Design review of a nanobody against the minor tail protein

The starting design was a 123-residue nanobody, modelled across strands and adjoining loops of its target, the minor tail protein.

Target sequence: MSAGAVELIRSIRDLHPSASVNGSVQPIPDEEGGAFAWVSVIGLPADRYPEFRQGDYGDEYTLTVRGPDRRDNAATLSVTRYHDDDLVAALQTALDYIASVQAGVGQ

Starting design: EVQLVESGGGVVQPGGSLRLSCAASGFTGIIPNMYWYRQAAGIERELIASIDINGNTYYVDSVKGRFTISRDNSENTMYLQMNSLRAEDTGLYYCTAEVLEKRGKKYVIEDYWGQGTLVTVSS

Folding the sequences together gives this model.
């Protein structure tokens, strides 16, 4: 995990200290040389992340937010990426979303 | 069709133990995250524990030290070992999973829930 990714994870934990940040890089089954990375933030406050949201950010990753309609009194944010070398960009997208929700702009 | 089937619920005395299982089938990819939720009568479901494909775990404070989540990736089965059970642990326990699904050239994670298994802690 790169130094930039470590700093972004720390920023997420500072904003939501009770949340867990989990992630992995895994080979794609049946695809030689294919891998994907995922990062999930588990235990986000449901009242601040109330709605399901799923969207693409460029060609390379998908951001998914699961509010209480999917995780009952808990929220989960997940970012999925094909290659680990862009994990920092994916984490930055997640951090920007979390910051926008806390600022009240509703993304 | 993806299915999650819980088992292992039952009636136990306070201080007793139970082991819940959740078997996943019908998926075509991998399961990055699996969770246990519980629902007591008259309240909303609550997250109690999670485990990712690498074995990293999360527990809420009310179960830390008493419950242990684990998973067997070769059988796509998750377990919850519940020790030192208390009356307030009574409820319906749900398995849920995030499953990676290919949608065109991209991958997304979708949510699935089991039907629940009942745990009753009473003397």
């Amino acid at each position: 995990m790169s130094a930039g990714a470590v700093e972004l994870i720390r920023s997420i934990r500072d904003l939501h200290p009770s949340a867990s940040v989990n992630g992995s890089v895994q080979p794609i089954p049946d695809e030689e040389g294919g891998a994907f990375a995922w990062v999930s933030v588990i235990g986000l406050p449901a009242d601040r992340y109330p709605e399901f949201r799923q969207g693409d950010y460029g060609d390379e990753y998908t951001l998914t937010v699961r509010g209480p309609d999917r995780r009952d009194n808990a929220a989960t944010l997940s970012v999925t990426r094909y290659h680990d070398d862009d994990l920092v960009a994916a984490l930055q997208t997640a951090l920007d979303y979390i910051a926008s929700v806390q600022a009240g702009v509703g993304q | 069709e993806v299915q999650l089937v819980e088992s292992g619920g039952g009636v136990v005395q306070p201080g007793g133990s139970l082991r819940l299982s959740c078997a996943a089938s019908g998926f075509t990819g991998i399961i990055p995250n699996m969770y246990w939720y519980r629902q007591a009568a008259g309240i909303e479901r609550e997250l109690i524990a999670s485990i990712d494909i690498n074995g990293n775990t999360y527990y809420v404070d009310s179960v830390k030290g008493r419950f242990t989540i684990s998973r067997d990736n070769s059988e796509n089965t998750m377990y919850l070992q519940m020790n030192s059970l208390r009356a307030e642990d009574t409820g319906l326990y749900y398995c849920t999973a995030e499953v990676l699904e290919k949608r065109g050239k991209k991958y997304v994670i979708e949510d699935y829930w089991g039907q629940g298994t009942l745990v009753t802690v009473s003397s």

Numbering runs sequentially along each chain, without an antibody scheme. CDR1 and CDR2 lay against target Gln26, Phe36, Trp38 and Ile42. CDR3 reached target Ile28 and Tyr82 and formed salt bridges with target Glu31, Asp56 and Arg66. Nothing was measured at the bench: all structures and binding effects were computed. Each mutant was made from, and compared with, the best design so far, called the template.

1. K105Y/V108N changed two CDR3 residues: Lys105 had no lasting contact, and Val108 grazed target Thr62. Predicted binding was essentially unchanged, and the template was kept. Tyr105 found no steady partner and Asn108 also only grazed Thr62, suggesting that neither position contributed much in this pose.

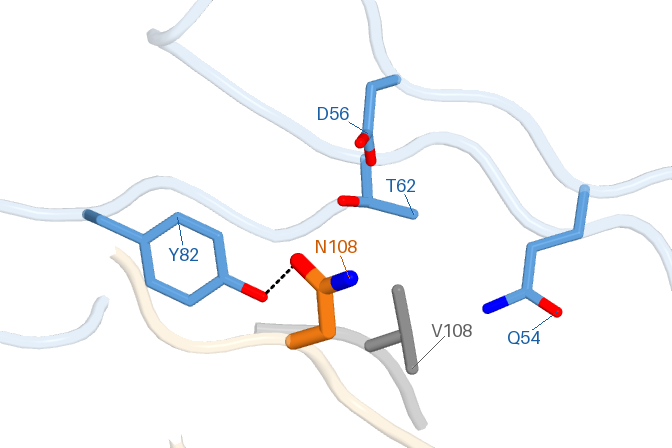
V108N near target Gln54, Thr62 and Tyr82, with the old side chain gray, the new one orange and target residues blue. Here and below, any dashes link polar atoms that lie close in one sampled model; the description keeps to bonds found in a majority of the models.

2. I30M/E98L replaced Ile30, which rested on target Gln26 and Phe36, and Glu98, which paired with target Arg66. Modelled binding was worse than the template's. No reliable pose emerged. Leucine cannot form the salt bridge, a plausible cost, although Met30 may have contributed.

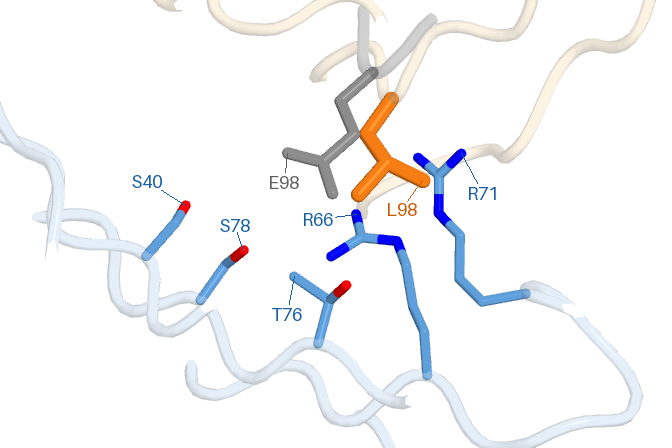
E98L, overlaid on the template's pose, near target Ser40, Arg66 and Ser78.

3. N33Y/Y107E altered Asn33, hydrogen-bonded to target Ser40, and Tyr107, seated against target Ile28 and Tyr82. The nanobody became a weaker binder in the prediction. Its placement was uncertain, but a carboxylate would probably suit that hydrophobic patch poorly.

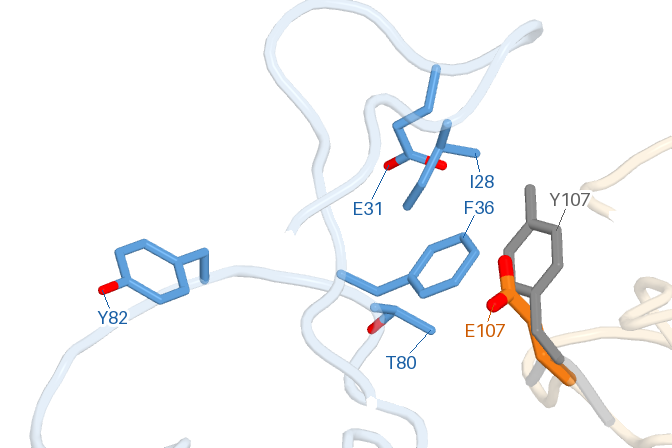
Y107E near target Ile28, Glu31 and Tyr82.

4. S50F/E98L enlarged Ser50, which brushed target Ile42, and again removed Glu98 from target Arg66. With this pair, affinity was expected to fall. The mutant could not be placed reliably. Two setbacks now shared E98L, implicating the lost charge without isolating it.

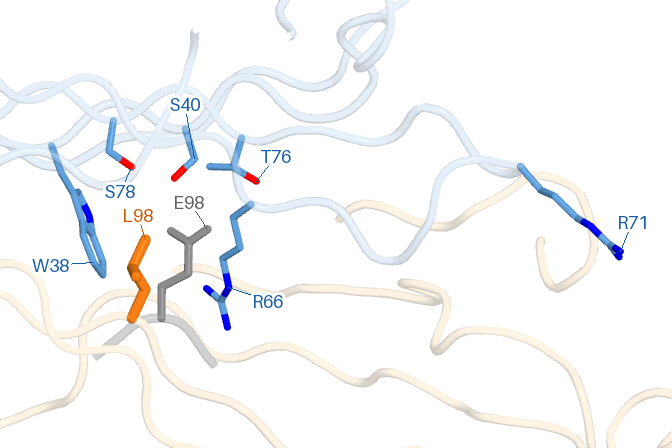
E98L near target Trp38, Arg66 and Thr76.

5. D52I/D111W made two acidic positions hydrophobic: Asp52 lay against target Trp38, and Asp111 formed a salt bridge with target Arg66. Computed affinity decreased. The new contacts were unresolved, though depriving Arg66 of an acidic partner was again a possible cause.

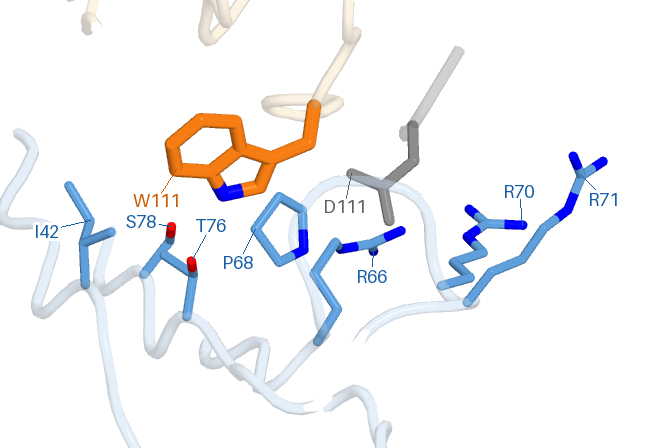
D111W near target Arg66, Pro68 and Arg70.

6. P32W/E98T/L100F/V108Y changed residues that touched target Trp38, Arg66, Phe36 and, faintly, Thr62, respectively. The prediction was weakened binding relative to the template. No dependable pose was found. Three larger aromatic side chains may have crowded the interface, while Thr98 lacked the charge to pair with Arg66.

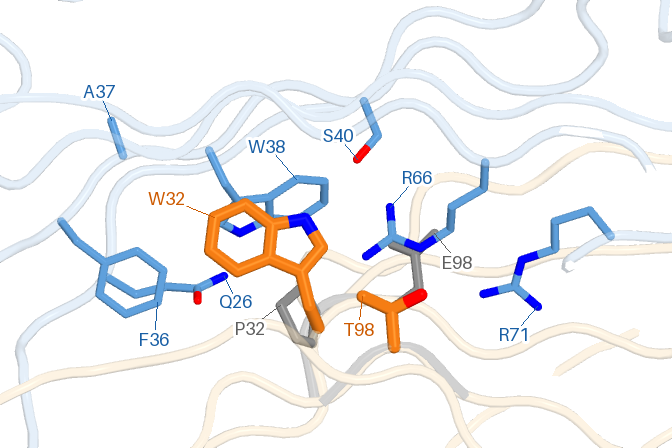
P32W/E98T, overlaid on the template's pose, near target Phe36, Trp38 and Arg66.

7. G29K/K106A gave a side chain to Gly29, which had no stable contact, and shortened Lys106, which lay against target Asp59 and paired with target Asp56. Predicted binding was better, and this mutant became the template. Lys29 brushed target Pro29, Ala106 settled against target Tyr82, and the backbone of binder Tyr107 gained a hydrogen bond to that tyrosine. Closer seating of CDR3 may have outweighed the lost salt bridge, but neither mutation was tested alone.

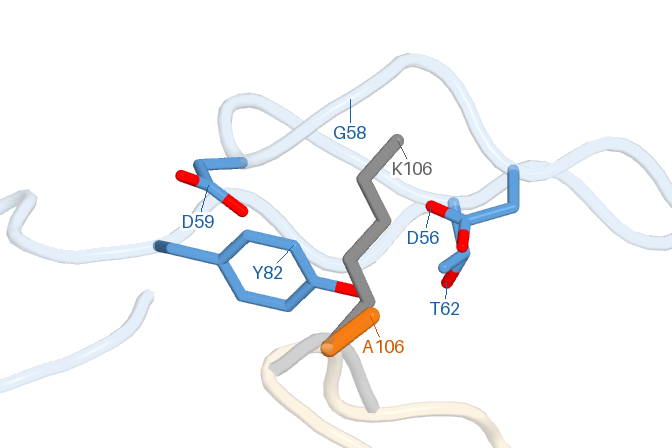
K106A near target Asp56, Asp59 and Tyr82.

8. D52Y/Y58T changed CDR2, where Asp52 touched target Trp38 and Tyr58 covered target Ile42. The nanobody became a far weaker binder in the model. Its pose was undetermined. Threonine may have been too short to cover Ile42, or Tyr52 too bulky beside Trp38.

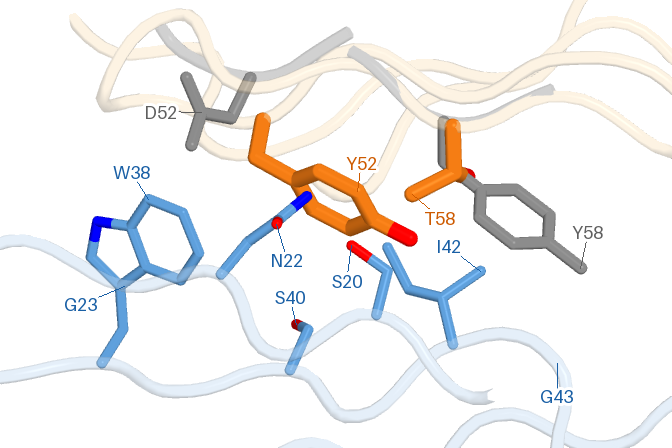
D52Y/Y58T, overlaid on the template's pose, near target Trp38 and Ile42.

9. I30R/V108Y replaced Ile30, against target Gln26 and Phe36, and Val108, now resting on target Thr62. With these mutations, affinity was expected to fall sharply. No trustworthy pose resulted. Both sites plausibly preferred a compact aliphatic side chain to a long charged one or a ring.

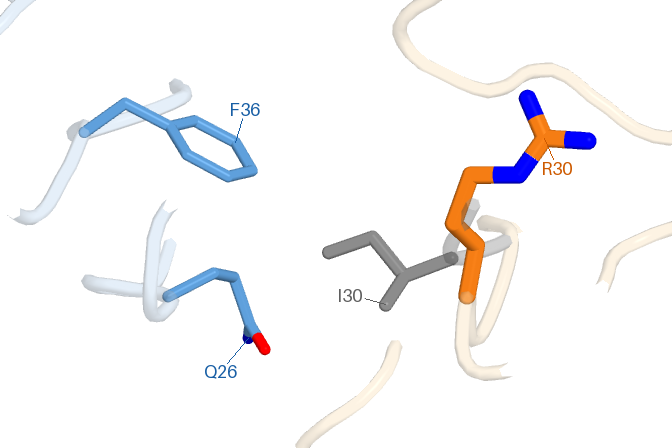
I30R, overlaid on the template's pose, near target Gln26 and Phe36.

10. Y35R/Y107H replaced Tyr35, on target Ile42, and Tyr107, on target Ile28 and Tyr82. Computed affinity was roughly maintained, and the template stayed. In a shifted pose, Arg35 hydrogen-bonded to target Ser40 but sat near the like charge of target Arg66. His107 touched target Ile28 and Thr80 and hydrogen-bonded to target Glu31. Gains and losses apparently cancelled.

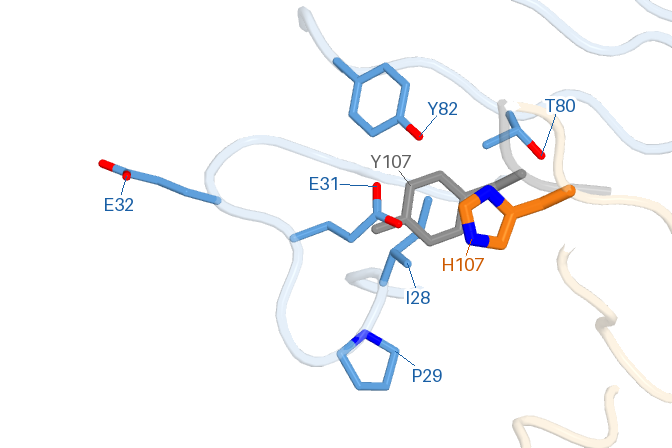
Y107H near target Ile28, Glu31 and Thr80.

11. T96I/E98K/L100W/I109E changed Glu98, bonded to target Ser40, Ser78 and Arg66, and Leu100, against target Phe36; Thr96 and Ile109 made only glancing contacts. The prediction was greatly weakened binding. No pose could be established. Repulsion between Lys98 and target Arg66 was a likely contributor.

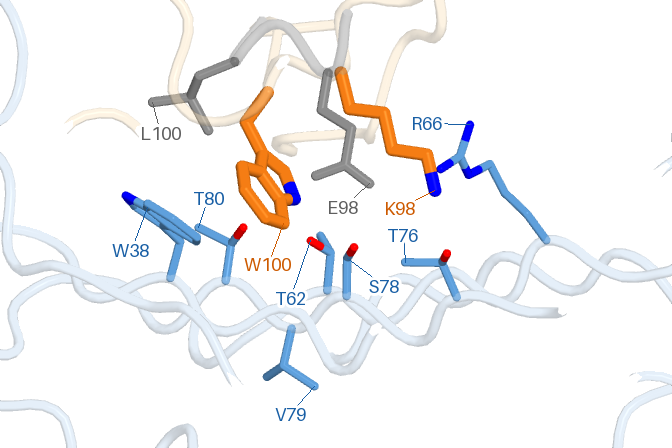
L100W/E98K, overlaid on the template's pose, near target Trp38, Arg66 and Ser78.

12. Y58A/V108I removed the Tyr58 ring from target Ile42 and lengthened Val108 beside target Thr62. Modelled binding was far worse than the template's. The mutant had no reliable placement. Losing the ring was the larger chemical change and the likelier cause, consistent with mutant 8.

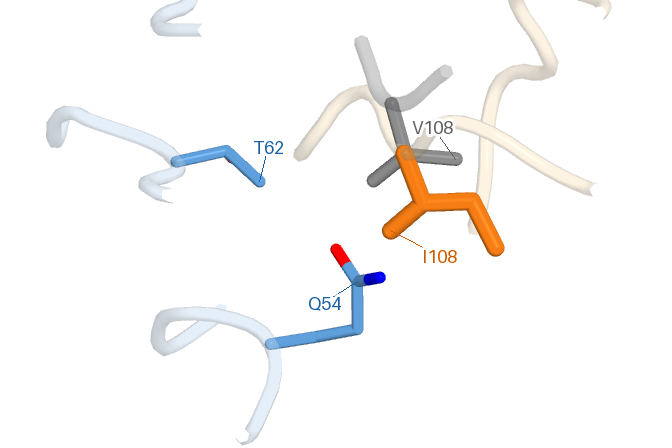
V108I near target Gln54 and Thr62.

13. V99I/K105G/Y107L/V108I altered CDR3. Val99 had no steady contact, Lys105 grazed target Asp59, Tyr107 lay on target Ile28 and Tyr82, and Val108 touched target Thr62. The nanobody became a far tighter binder in the prediction and was carried forward as the template. Leu107 held the same patch and Ile108 reached target Tyr57, while Ile99 and Gly105 made no lasting contact. New salt bridges joined binder Lys29 to target Glu31, and framework Glu46 to target Arg70. Glycine's flexibility and the smaller leucine may have let the loop reseat, though no mutation could be credited alone. The presence of V108I here further implicated Y58A in mutant 12.

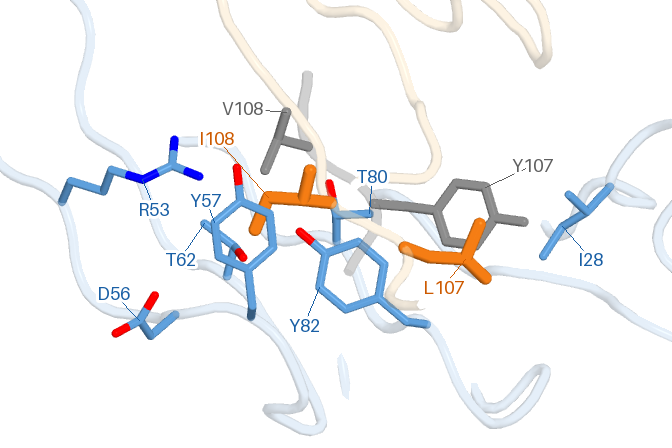
Y107L/V108I near target Ile28, Tyr57 and Tyr82.

14. I53R/L107R replaced Ile53, against target Trp38, and Leu107, against target Ile28 and Tyr82. With both arginines, affinity was expected to drop steeply. The pose was unresolved, but burying charge at hydrophobic contacts would probably be costly, as suspected for Glu107 in mutant 3.

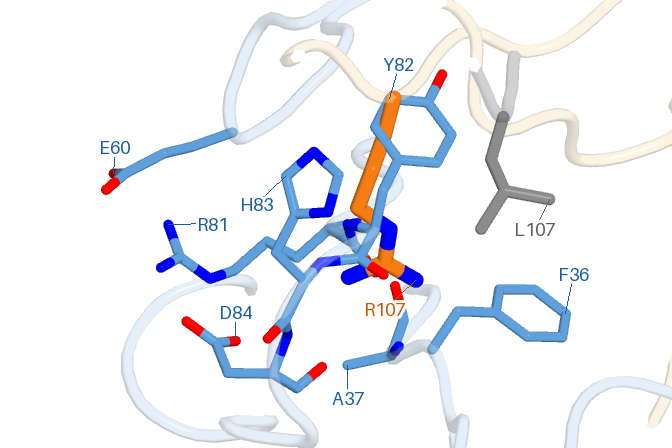
L107R, overlaid on the template's pose, near target Phe36, Glu60 and Tyr82.

15. Y58F/E98D/I108Y/I109P changed Tyr58 on target Ile42 and Gly43, Glu98 bonded to target Ser78, and Ile108 on target Tyr57. It also replaced Ile109, which touched target Thr62, Thr80 and Tyr82 and made backbone hydrogen bonds to target Arg53 and Tyr82. Computed affinity decreased greatly. Phe58 and Asp98 preserved the earlier contacts, and Asp98 also paired with target Arg66. However, Tyr108 had no steady partner, Pro109 lost the backbone bonds, and binder Lys29 lost its salt bridge. The damage probably arose at positions 108 and 109, since proline lacks a backbone NH and constrains the loop.

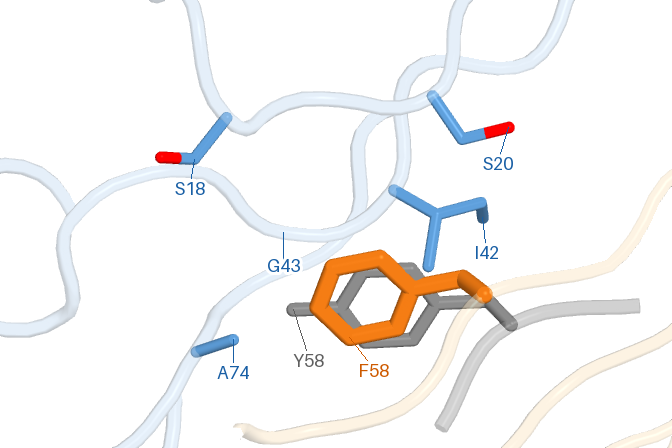
Y58F near target Ser20, Ile42 and Gly43.

16. K29L/I30F/I108H/I109P replaced Lys29, paired with target Glu31, Ile30, on target Pro29 and Phe36, and the CDR3 isoleucines on target Tyr57 and Tyr82. Predicted binding was much weakened relative to the template. The pose shifted: Leu29 touched target Pro29, Phe30 met target Gln26 and Phe36, His108 hydrogen-bonded to target Asp56, and the Pro109 backbone bonded to target Arg66. These contacts apparently could not replace the lost salt bridge and CDR3 anchoring.

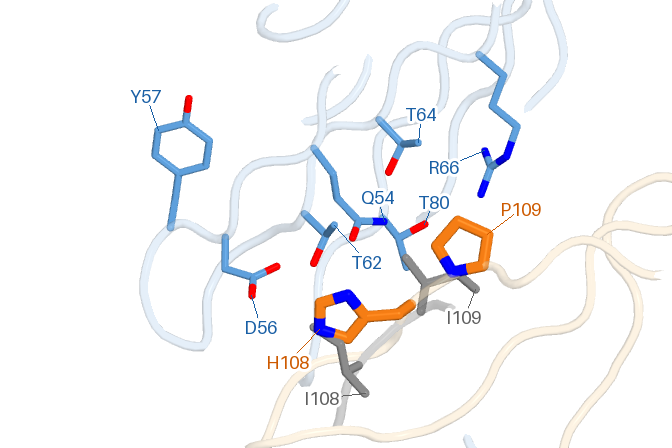
I109P/I108H near target Asp56, Tyr57, Thr62 and Arg66.

The best design was mutant 13, carrying G29K/V99I/K105G/K106A/Y107L/V108I relative to the start, and it was predicted to bind far better than the starting design.

Final design: EVQLVESGGGVVQPGGSLRLSCAASGFTKIIPNMYWYRQAAGIERELIASIDINGNTYYVDSVKGRFTISRDNSENTMYLQMNSLRAEDTGLYYCTAEILEKRGGALIIEDYWGQGTLVTVSS

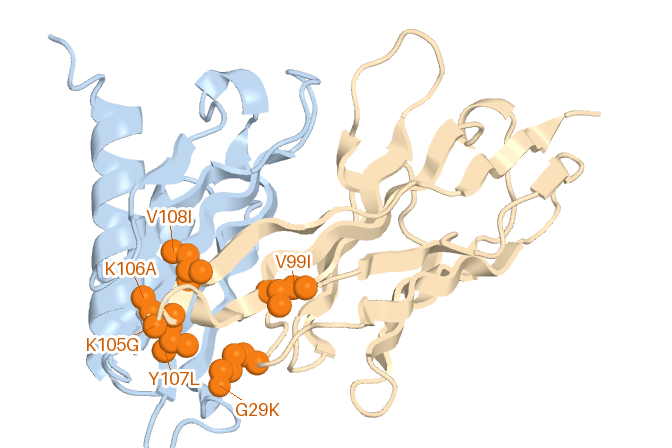
The final complex, with the target pale blue, the binder pale orange and side chains that differ from the start as orange spheres.

The predictions favored an aliphatic CDR3 surface. In the confidently modelled final interface, binder Leu100 and Leu107 covered target Ile28 and Tyr82, binder Ala106 and Ile108 met target Tyr57, and the backbone of binder Ile109 bonded to target Arg53 and Tyr82. The predictions also favored compact hydrophobic residues at binder positions 30, 32 and 53 around target Phe36 and Trp38, and an aromatic ring at position 58 over target Ile42.

Complementary charges surrounded this core: binder Lys29 and Lys102 with target Glu31, binder Asp111 with target Arg66, and binder Glu46 with target Arg70. Every mutant lacking an acid at position 98 was predicted to bind worse. Although mutations were only tested in combination, the predictions argued for keeping that acid and avoiding glutamate or arginine at 107, arginine at 30 or 53, small residues at 58, tyrosine at 108 and proline at 109.